Side-chain changes in a minibinder against a streptococcal acyl-CoA thioester hydrolase

A binder to this site on a Streptococcus acyl-CoA thioester hydrolase must cover an exposed, leucine-rich helix bordered by lysines and an arginine. The chemical problem is to shield a nonpolar surface from water while accommodating the positive charges around it. All structures and outcomes described here come from computation, not from experiment.

Target sequence: MKVIFLHGLGQDEHSWKEVQEALADVPTESLALFPKGNESYQEIRQATPQHLQAQNQPFILVGLSLGGLLALDLADQALPHLKGLILSGTQYNLADNFLYRLQILVFKLLPKSIFTKQGADKDQMIRILTELRKVNLTEKIKKIKLPSLLVCGSKDKPNLKAAYELNKLLKDSQLRIIEKGGHTLNSQAPTTFAQIIEKFLHEF

Starting sequence of the 72-residue minibinder: MTKLEKEFDAFVAYQVDPPDGEPLGYTNDEASAIAKKLAKENGMTEEEFMQKMAERAAERIVAKVKYLEENQ

Predicted starting complex, target first:
Amino acid sequence: MKVIFLHGLGQDEHSWKEVQEALADVPTESLALFPKGNESYQEIRQATPQHLQAQNQPFILVGLSLGGLLALDLADQALPHLKGLILSGTQYNLADNFLYRLQILVFKLLPKSIFTKQGADKDQMIRILTELRKVNLTEKIKKIKLPSLLVCGSKDKPNLKAAYELNKLLKDSQLRIIEKGGHTLNSQAPTTFAQIIEKFLHEF
Amino acid sequence: MTKLEKEFDAFVAYQVDPPDGEPLGYTNDEASAIAKKLAKENGMTEEEFMQKMAERAAERIVAKVKYLEENQ
């Protein structure tokens, strides 16, 4: 079983490196969702299925934040080798989300230098957040039959409710809370995240 | 400092830089309820209050980044 990683907004394909190293005996791949560094959400949504459809062995998707939302959004694609989902810190309904609207306004007010110091593109981040502003994947999620695992840090309070809601909406799901974990669990708790992935893989 | 300014500062400080061991900020429902209450108490629309919250949060983030860079 191969593991394909989808990074979050403000991350890149290298953000999964420590998790991948802890999974030394598991075939893994980390996708670059922003290979040009300025992709819109629609561009990554169009490009990602082509890569996943080209897979020639069974795989699971592991998505963090934006990557998790993308995995949910692609669930209605014909992905013949996709066998399961792991979703970390993932929102699925951004319509009428107060903190999400606040985040967009805050990012607009921050100087570009804060973003470039983190290797991020301010205009790209705001564009992606704005594209997703009215997204509600509830009806797609109810149709997902894949075994799924929801992961959330206990400190990631804005995303905890969504994790519990996803666990109720998905037909075949489990929930794992990482004690003292924040939002970027692939960097904050890579060994624990790897152990969670390995345990999930043994259920296949 | 006005009551509004004190309540803004408390809300923004908790959301941006919560005490050690606390969750990272409010839930969406908590933040929305607080914003509705404070906007009403201060004669603002929720949109006006959200804009002021965003301004204060951005100021705190900029100040925190500057502090961390100067005290590496």
């Amino acid at each position: 079983m191969k593991v394909i990683f989808l990074h979050g907004l403000g991350q890149d394909e290298h953000s999964w490196k420590e998790v991948q190293e802890a999974l030394a005996d598991v075939p893994t791949e980390s996708l670059a969702l922003f290979p040009k560094g300025n992709e819109s959400y629609q561009e990554i949504r169009q490009a990602t299925p082509q890569h996943l459809q080209a897979q020639n062995q069974p795989f699971i998707l592991v998505g963090l934040s934006l990557g998790g939302l993308l995995a949910l959004d692609l669930a209605d694609q014909a992905l013949p080798h996709l066998k399961g989902l792991i979703l970390s810190g993932t929102q699925y309904n951004l319509a009428d989300n107060f903190l999400y609207r606040l985040q967009i306004l805050v990012f607009k007010l921050l100087p570009k230098s804060i973003f470039t110091k983190q290797g991020a593109d301010k205009d790209q981040m705001i564009r992606i957040l704005t594209e997703l502003r009215k997204v509600n994947l509830t009806e797609k999620i109810k149709k997902i039959k894949l075994p799924s695992l929801l992961v959330c840090g206990s400190k990631d309070k804005p995303n905890l409710k969504a994790a519990y809601e996803l666990n109720k909406l998905l037909k075949d799901s489990q929930l794992r809370i990482i004690e003292k974990g924040g939002h970027t669990l692939n960097s904050q708790a890579p060994t624990t995240f790897a152990q969670i992935i390995e345990k999930f893989l043994h259920e296949f | 400092m006005t009551k509004l300014e004190k309540e803004f500062d408390a809300f923004v400080a908790y959301q941006v830089d919560p005490p050690d061991g606390e969750p990272l900020g409010y839930t969406n429902d908590e933040a929305s309820a607080i914003a509705k209450k404070l906007a009403k108490e201060n004669g603002m629309t929720e949109e006006e209050f959200m804009q002021k919250m965003a301004e204060r949060a951005a100021e705190r983030i900029v100040a925190k980044v500057k502090y961390l860079e100067e005290n590496q």

In the starting design, binder helix 2 lies against target F98 and L99, while helix 3 runs along target L102, L105, V106, L109 and L110. Binder D29, E30 and E69 form salt bridges with target K161, K157 and K117, respectively. Each candidate is made from, and compared with, the best design so far, called the incumbent.

The combined F8->I + Q15->Y + L24->E change is predicted to help binding. In binder helix 1, Q15 only grazes target L99, whereas Y15 rests against it. Position 8 makes no lasting target contact with either side chain. In the loop, L24 has a backbone hydrogen bond and a packing contact with target K155, both absent with E24, which just reaches target K157. Binder N28 also stops packing against L99. Covering that leucine with an aromatic ring may outweigh these losses, although this candidate cannot separate the contributions. All three changes are carried forward.

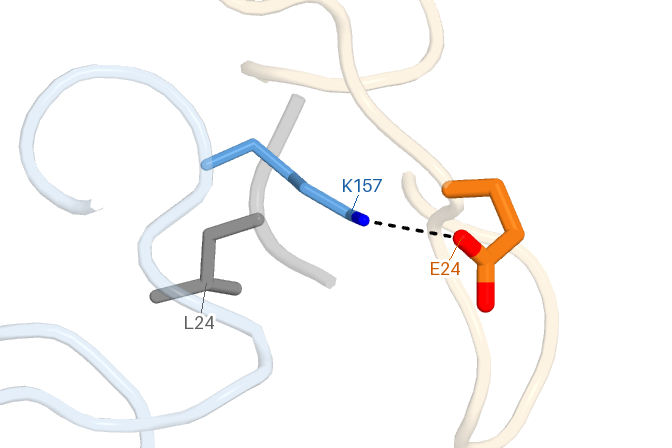
L24->E near target K157, with the old binder laid onto the new pose, the old side chain in gray, the new one in orange and the target in blue. Dashes in these pictures mark polar contacts in a single prediction; the text follows the consensus of the predictions, so the two can differ.

Summary for A54->T: a predicted setback. In binder helix 3, A54 sits against target L105 and V106, and threonine keeps both contacts while adding L109. The added contact evidently does not pay, perhaps because threonine brings a hydroxyl into a tight nonpolar space and, being beta-branched, suits a helix less well. Alanine stays.

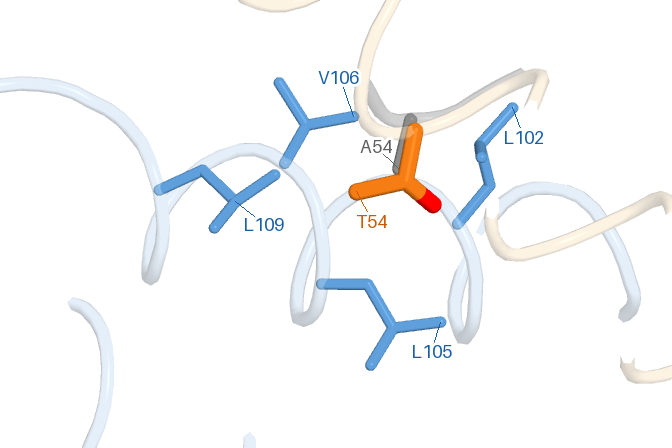
A54->T beside target L102, L105, V106 and L109.

Outcome of D17->G: the modelled complex with the target is stabilized. Neither residue at this binder loop position has a persistent target contact, so the effect appears indirect. Binder F11 and Y15 both gain contact with target L102, while binder M53 loses it. Glycine allows backbone angles that other residues disfavor, and may let helix 1 settle its aromatic rings onto the leucine. This candidate becomes the incumbent.

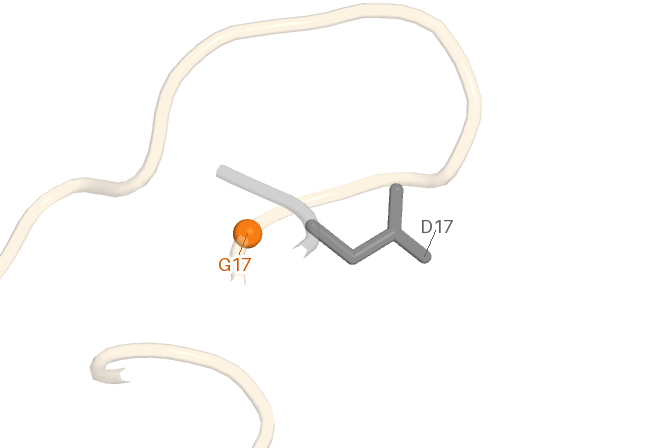
D17->G, with no target residue close enough to be drawn.

The binder bearing Y15->K is predicted to underperform the incumbent by a wide margin. Tyrosine covers target L99 and L102, whereas lysine only brushes target L99 and P158. Binder F11 also gives way to M53 at L102. A flexible, charged chain is probably a poor substitute for a broad ring over these leucines, and Y15 is retained.

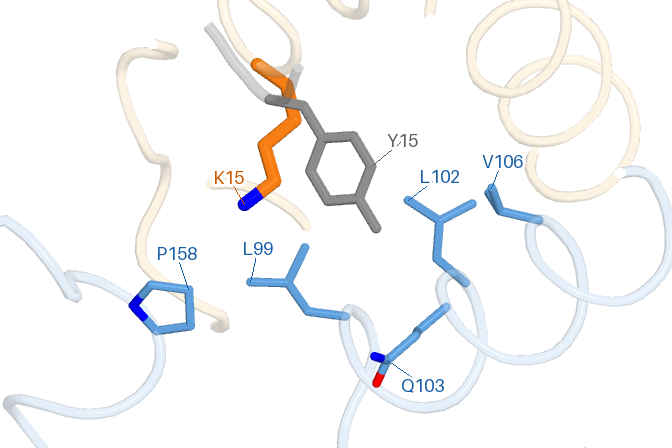
Y15->K with target L99, L102, Q103, V106 and P158.

The computed outcome of N28->Q for engagement of the target is essentially no change. In binder helix 2, N28 lies against target N97 and F98 and hydrogen-bonds to the backbone of F98 and L99. Glutamine preserves these interactions and adds a hydrogen bond to the backbone of target D96, but binder S32 loses contact with F98. Gain and loss may cancel, and the incumbent keeps N28.

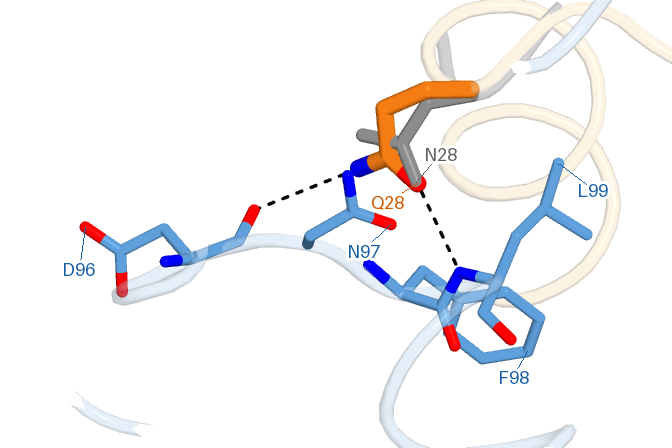
N28->Q next to target D96, N97, F98 and L99.

The F11->Y + Y15->Q + I61->K change is expected to hurt binding severely. In binder helix 1, Y11 and Q15 give up the packing against target L102, and Q15 retains only a glancing contact with L99. In helix 3, K61 still meets target L110, but places a charge near it. Loss of the aromatic cover is a plausible cause, though the lysine may contribute. None of the changes is kept.

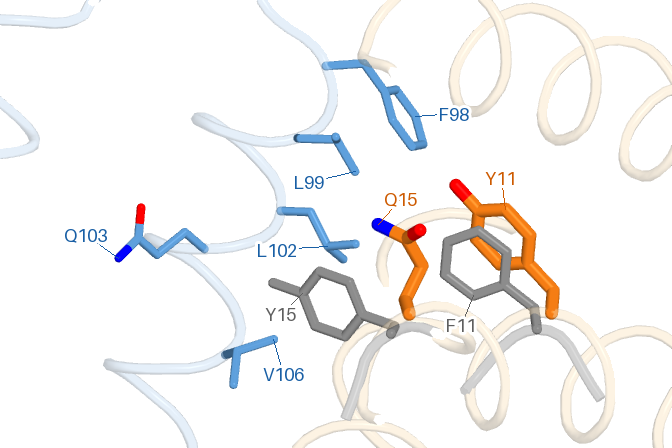
Y15->Q and F11->Y with target F98, L99, L102, Q103 and V106.

Summary for A54->M: a large predicted setback. The candidate cannot be placed reliably on the target, so its contacts are unknown. Since the alanine methyl already meets target L105 and V106, methionine may simply be too long for the space, despite being nonpolar. The incumbent stands.

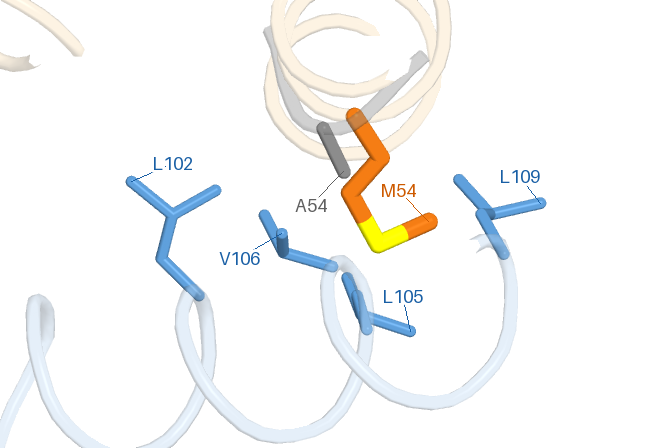
A54->M, with the variant laid onto the earlier design's pose beside target L102, L105, V106 and L109.

Outcome of A31->I: the modelled complex is strongly destabilized. Both side chains at this helix 2 position contact target F98 and L99, so the added bulk finds no new partner. Binder M53 meanwhile replaces F11 against target L102. Isoleucine may act as a wedge that disturbs the neighboring packing, and A31 is retained.

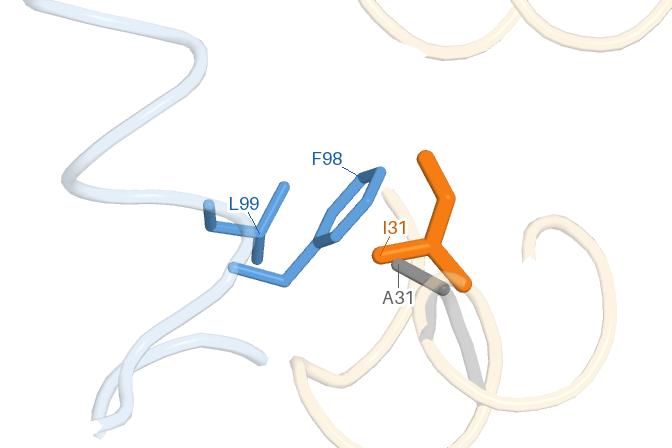
A31->I facing target F98 and L99.

The binder bearing Y26->W + N28->S + I61->V falls far short of the incumbent in predicted binding. Like tyrosine, W26 in the binder loop only skims target L99, K157 and P158, and V61 keeps the contact with target L110. S28 preserves the hydrogen bonds to the target backbone and adds one to N97, but lies against L99 instead of N97 and F98. Binder F11 again yields target L102 to M53. No single change can be assigned the loss, and all are discarded.

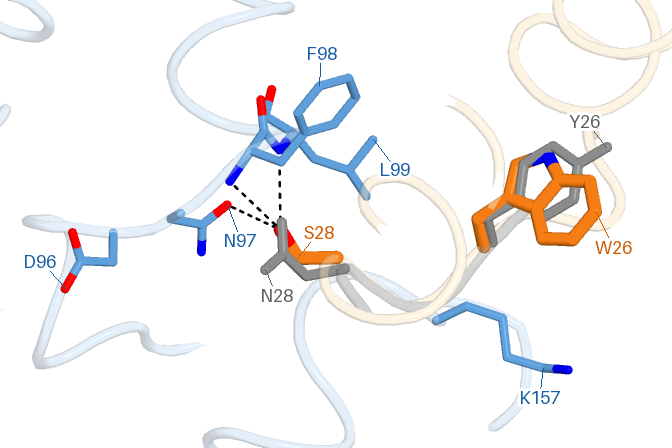
N28->S and Y26->W with target D96, N97, F98, L99 and K157.

The predicted outcome of F11->Y for engagement of the target is a large loss. Phenylalanine rests on target L102, whereas tyrosine makes only marginal contact with target F98 and L99, and binder M53 moves onto L102. The rings differ by one hydroxyl, which is probably costly to bury here and may displace the side chain. F11 stays.

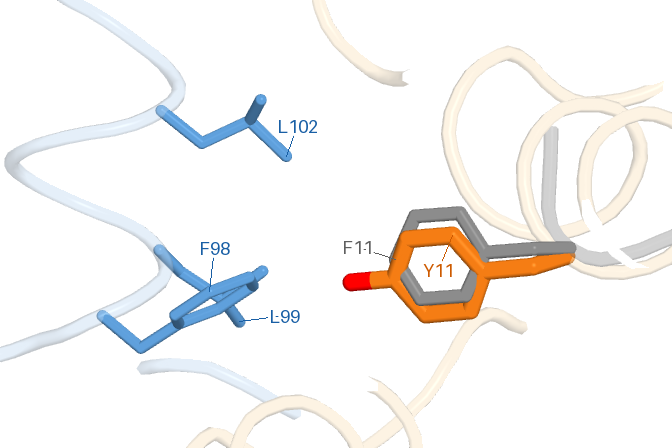
F11->Y near target F98, L99 and L102.

The A57->F change greatly hurts computed binding. In binder helix 3, alanine scarcely reaches target V106, while phenylalanine presses against both V106 and L102. However, binder Y15 loses its own contact with L102. The new ring seems to compete for surface that helix 1 already covers, and it is not adopted.

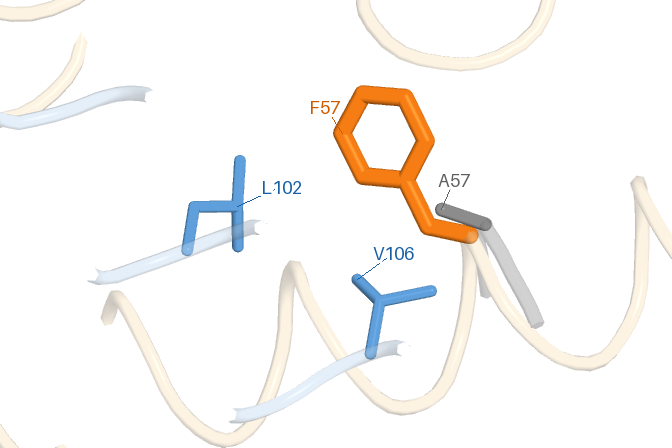
A57->F beside target L102 and V106.

Summary for Y26->E: a major setback in predicted binding. The loop tyrosine lightly contacts target L99, K157 and P158, while glutamate retains only a faint contact with K157 and forms no salt bridge. Binder F11 also cedes target L102 to M53. The light direct contacts hardly explain so large a loss, but the ring may help hold the loop and helix 1 in place. Y26 remains.

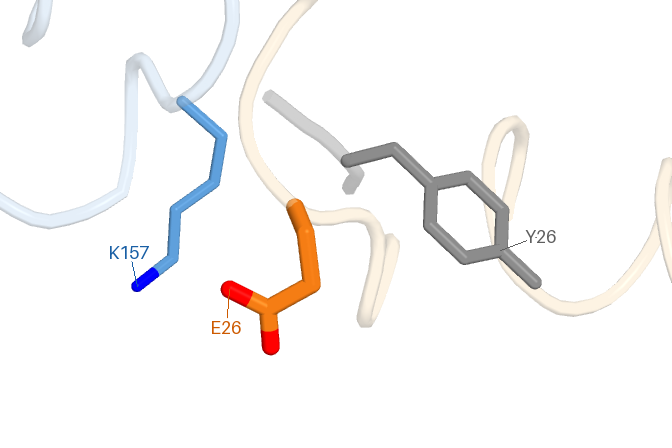
Y26->E near target K157.

Outcome of I8->F + M50->L + Q51->K: the complex is predicted to be much less stable. F8, the starting residue, again has no lasting target contact. In binder helix 3, L50 meets the same target residues as methionine (F98, R101, L102 and L105), and K51 grazes target L105 where glutamine grazes both L105 and L109. Binder M53 takes over from F11 at L102. Altered packing within the binder is possible, but the contacts do not identify the responsible change. The incumbent is kept.

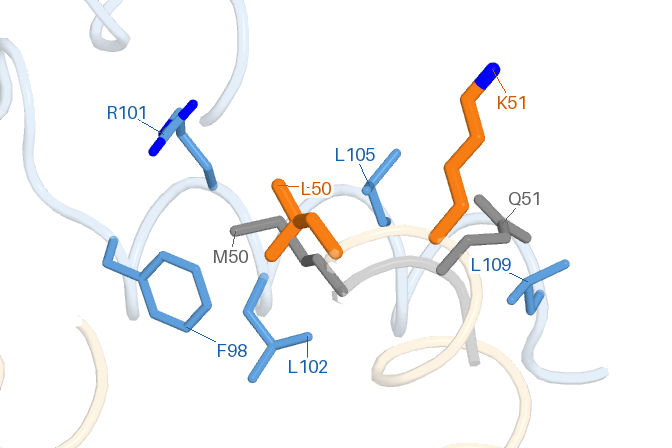
M50->L and Q51->K with target F98, R101, L102, L105 and L109.

The binder bearing A58->M is expected to underperform the incumbent. In helix 3, alanine lies against target L109, and methionine extends to L110 as well. The contacts do not explain the loss, although ordering a long, flexible side chain may cost more than the extra burial returns. A58 is retained.

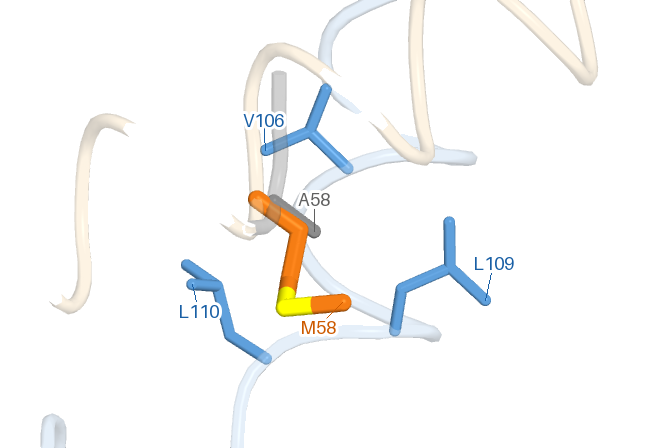
A58->M beside target V106, L109 and L110.

The modelled outcome of E22->D + Y26->V + A54->R for engagement of the target is a severe loss. No dependable bound arrangement emerges. In the incumbent, loop residues E22 and Y26 make only light contacts, E22 with target Q188, while A54 fits against target L105 and V106. A bulky, charged arginine is a likely cause, given the results for threonine and methionine there, but the loop changes may also matter. None is carried forward.

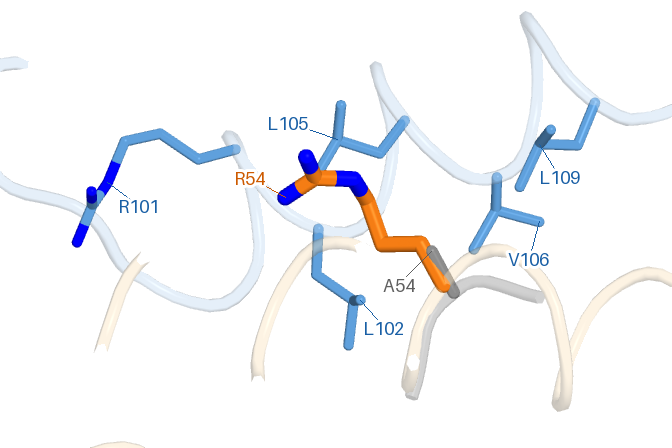
A54->R, with the variant laid onto the earlier design's pose beside target R101, L102, L105, V106 and L109.

The T27->S + N28->E + A35->R change is predicted to hurt binding greatly. Binder S27 remains peripheral, and E28 keeps the contacts that asparagine makes with target N97, F98 and L99. In helix 2, R35 still meets F98 but brings its positive charge close to target R101. Binder S32 loses F98, while binder E22 gains a hydrogen bond to target Q188. Charge repulsion and partial burial of E28 are both plausible costs, and neither is isolated. The incumbent stands.

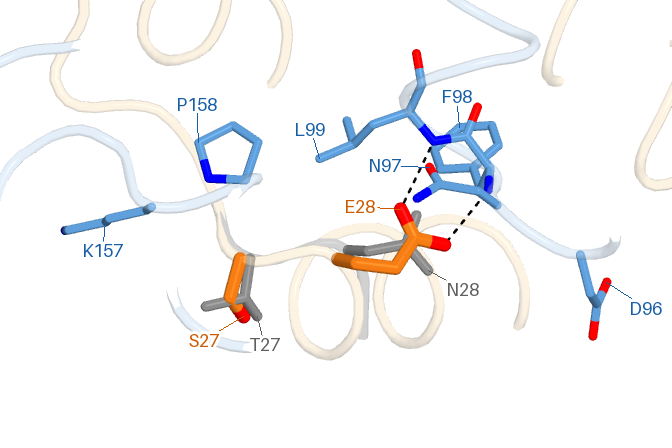
N28->E and T27->S with target D96, N97, F98, L99, K157 and P158.

The best design overall carries F8->I + Q15->Y + D17->G + L24->E. It is predicted to bind far better than the starting design, and its interface is modelled with confidence.

Final sequence: MTKLEKEIDAFVAYYVGPPDGEPEGYTNDEASAIAKKLAKENGMTEEEFMQKMAERAAERIVAKVKYLEENQ

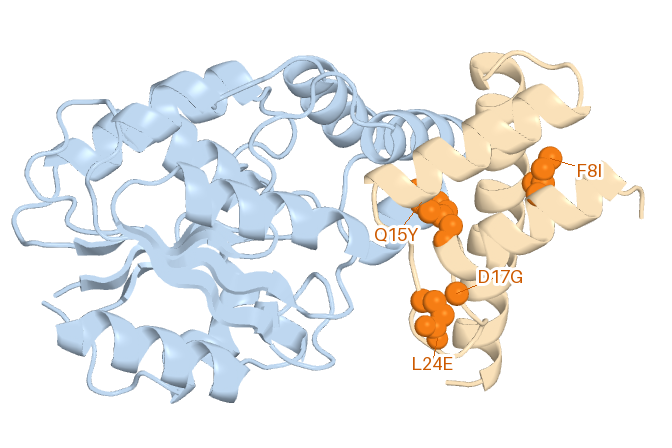
The whole final complex, with the target in pale blue, the binder in pale orange and the side chains that differ from the start as orange spheres.

The predictions favor a binder that covers target L99 and L102 with aromatic rings, specifically phenylalanine at binder position 11 and tyrosine at 15, with G17 and Y26 in the adjoining loop. They favor alanine at binder positions 31, 54, 57 and 58, where every larger residue tried fares worse. At position 28, either asparagine or glutamine supplies a neutral amide that hydrogen-bonds to the target backbone at F98 and L99. Binder M50, M53, I61, V62 and V65 extend the nonpolar cover from target F98 to I114, and binder D29 and E69 pair with target K161 and K117, although none of these positions is tested alone. The changes to avoid are added bulk where the helices meet, a hydroxyl on ring 11, charged replacements for rings 15 and 26 and, less certainly, positive charge near target R101.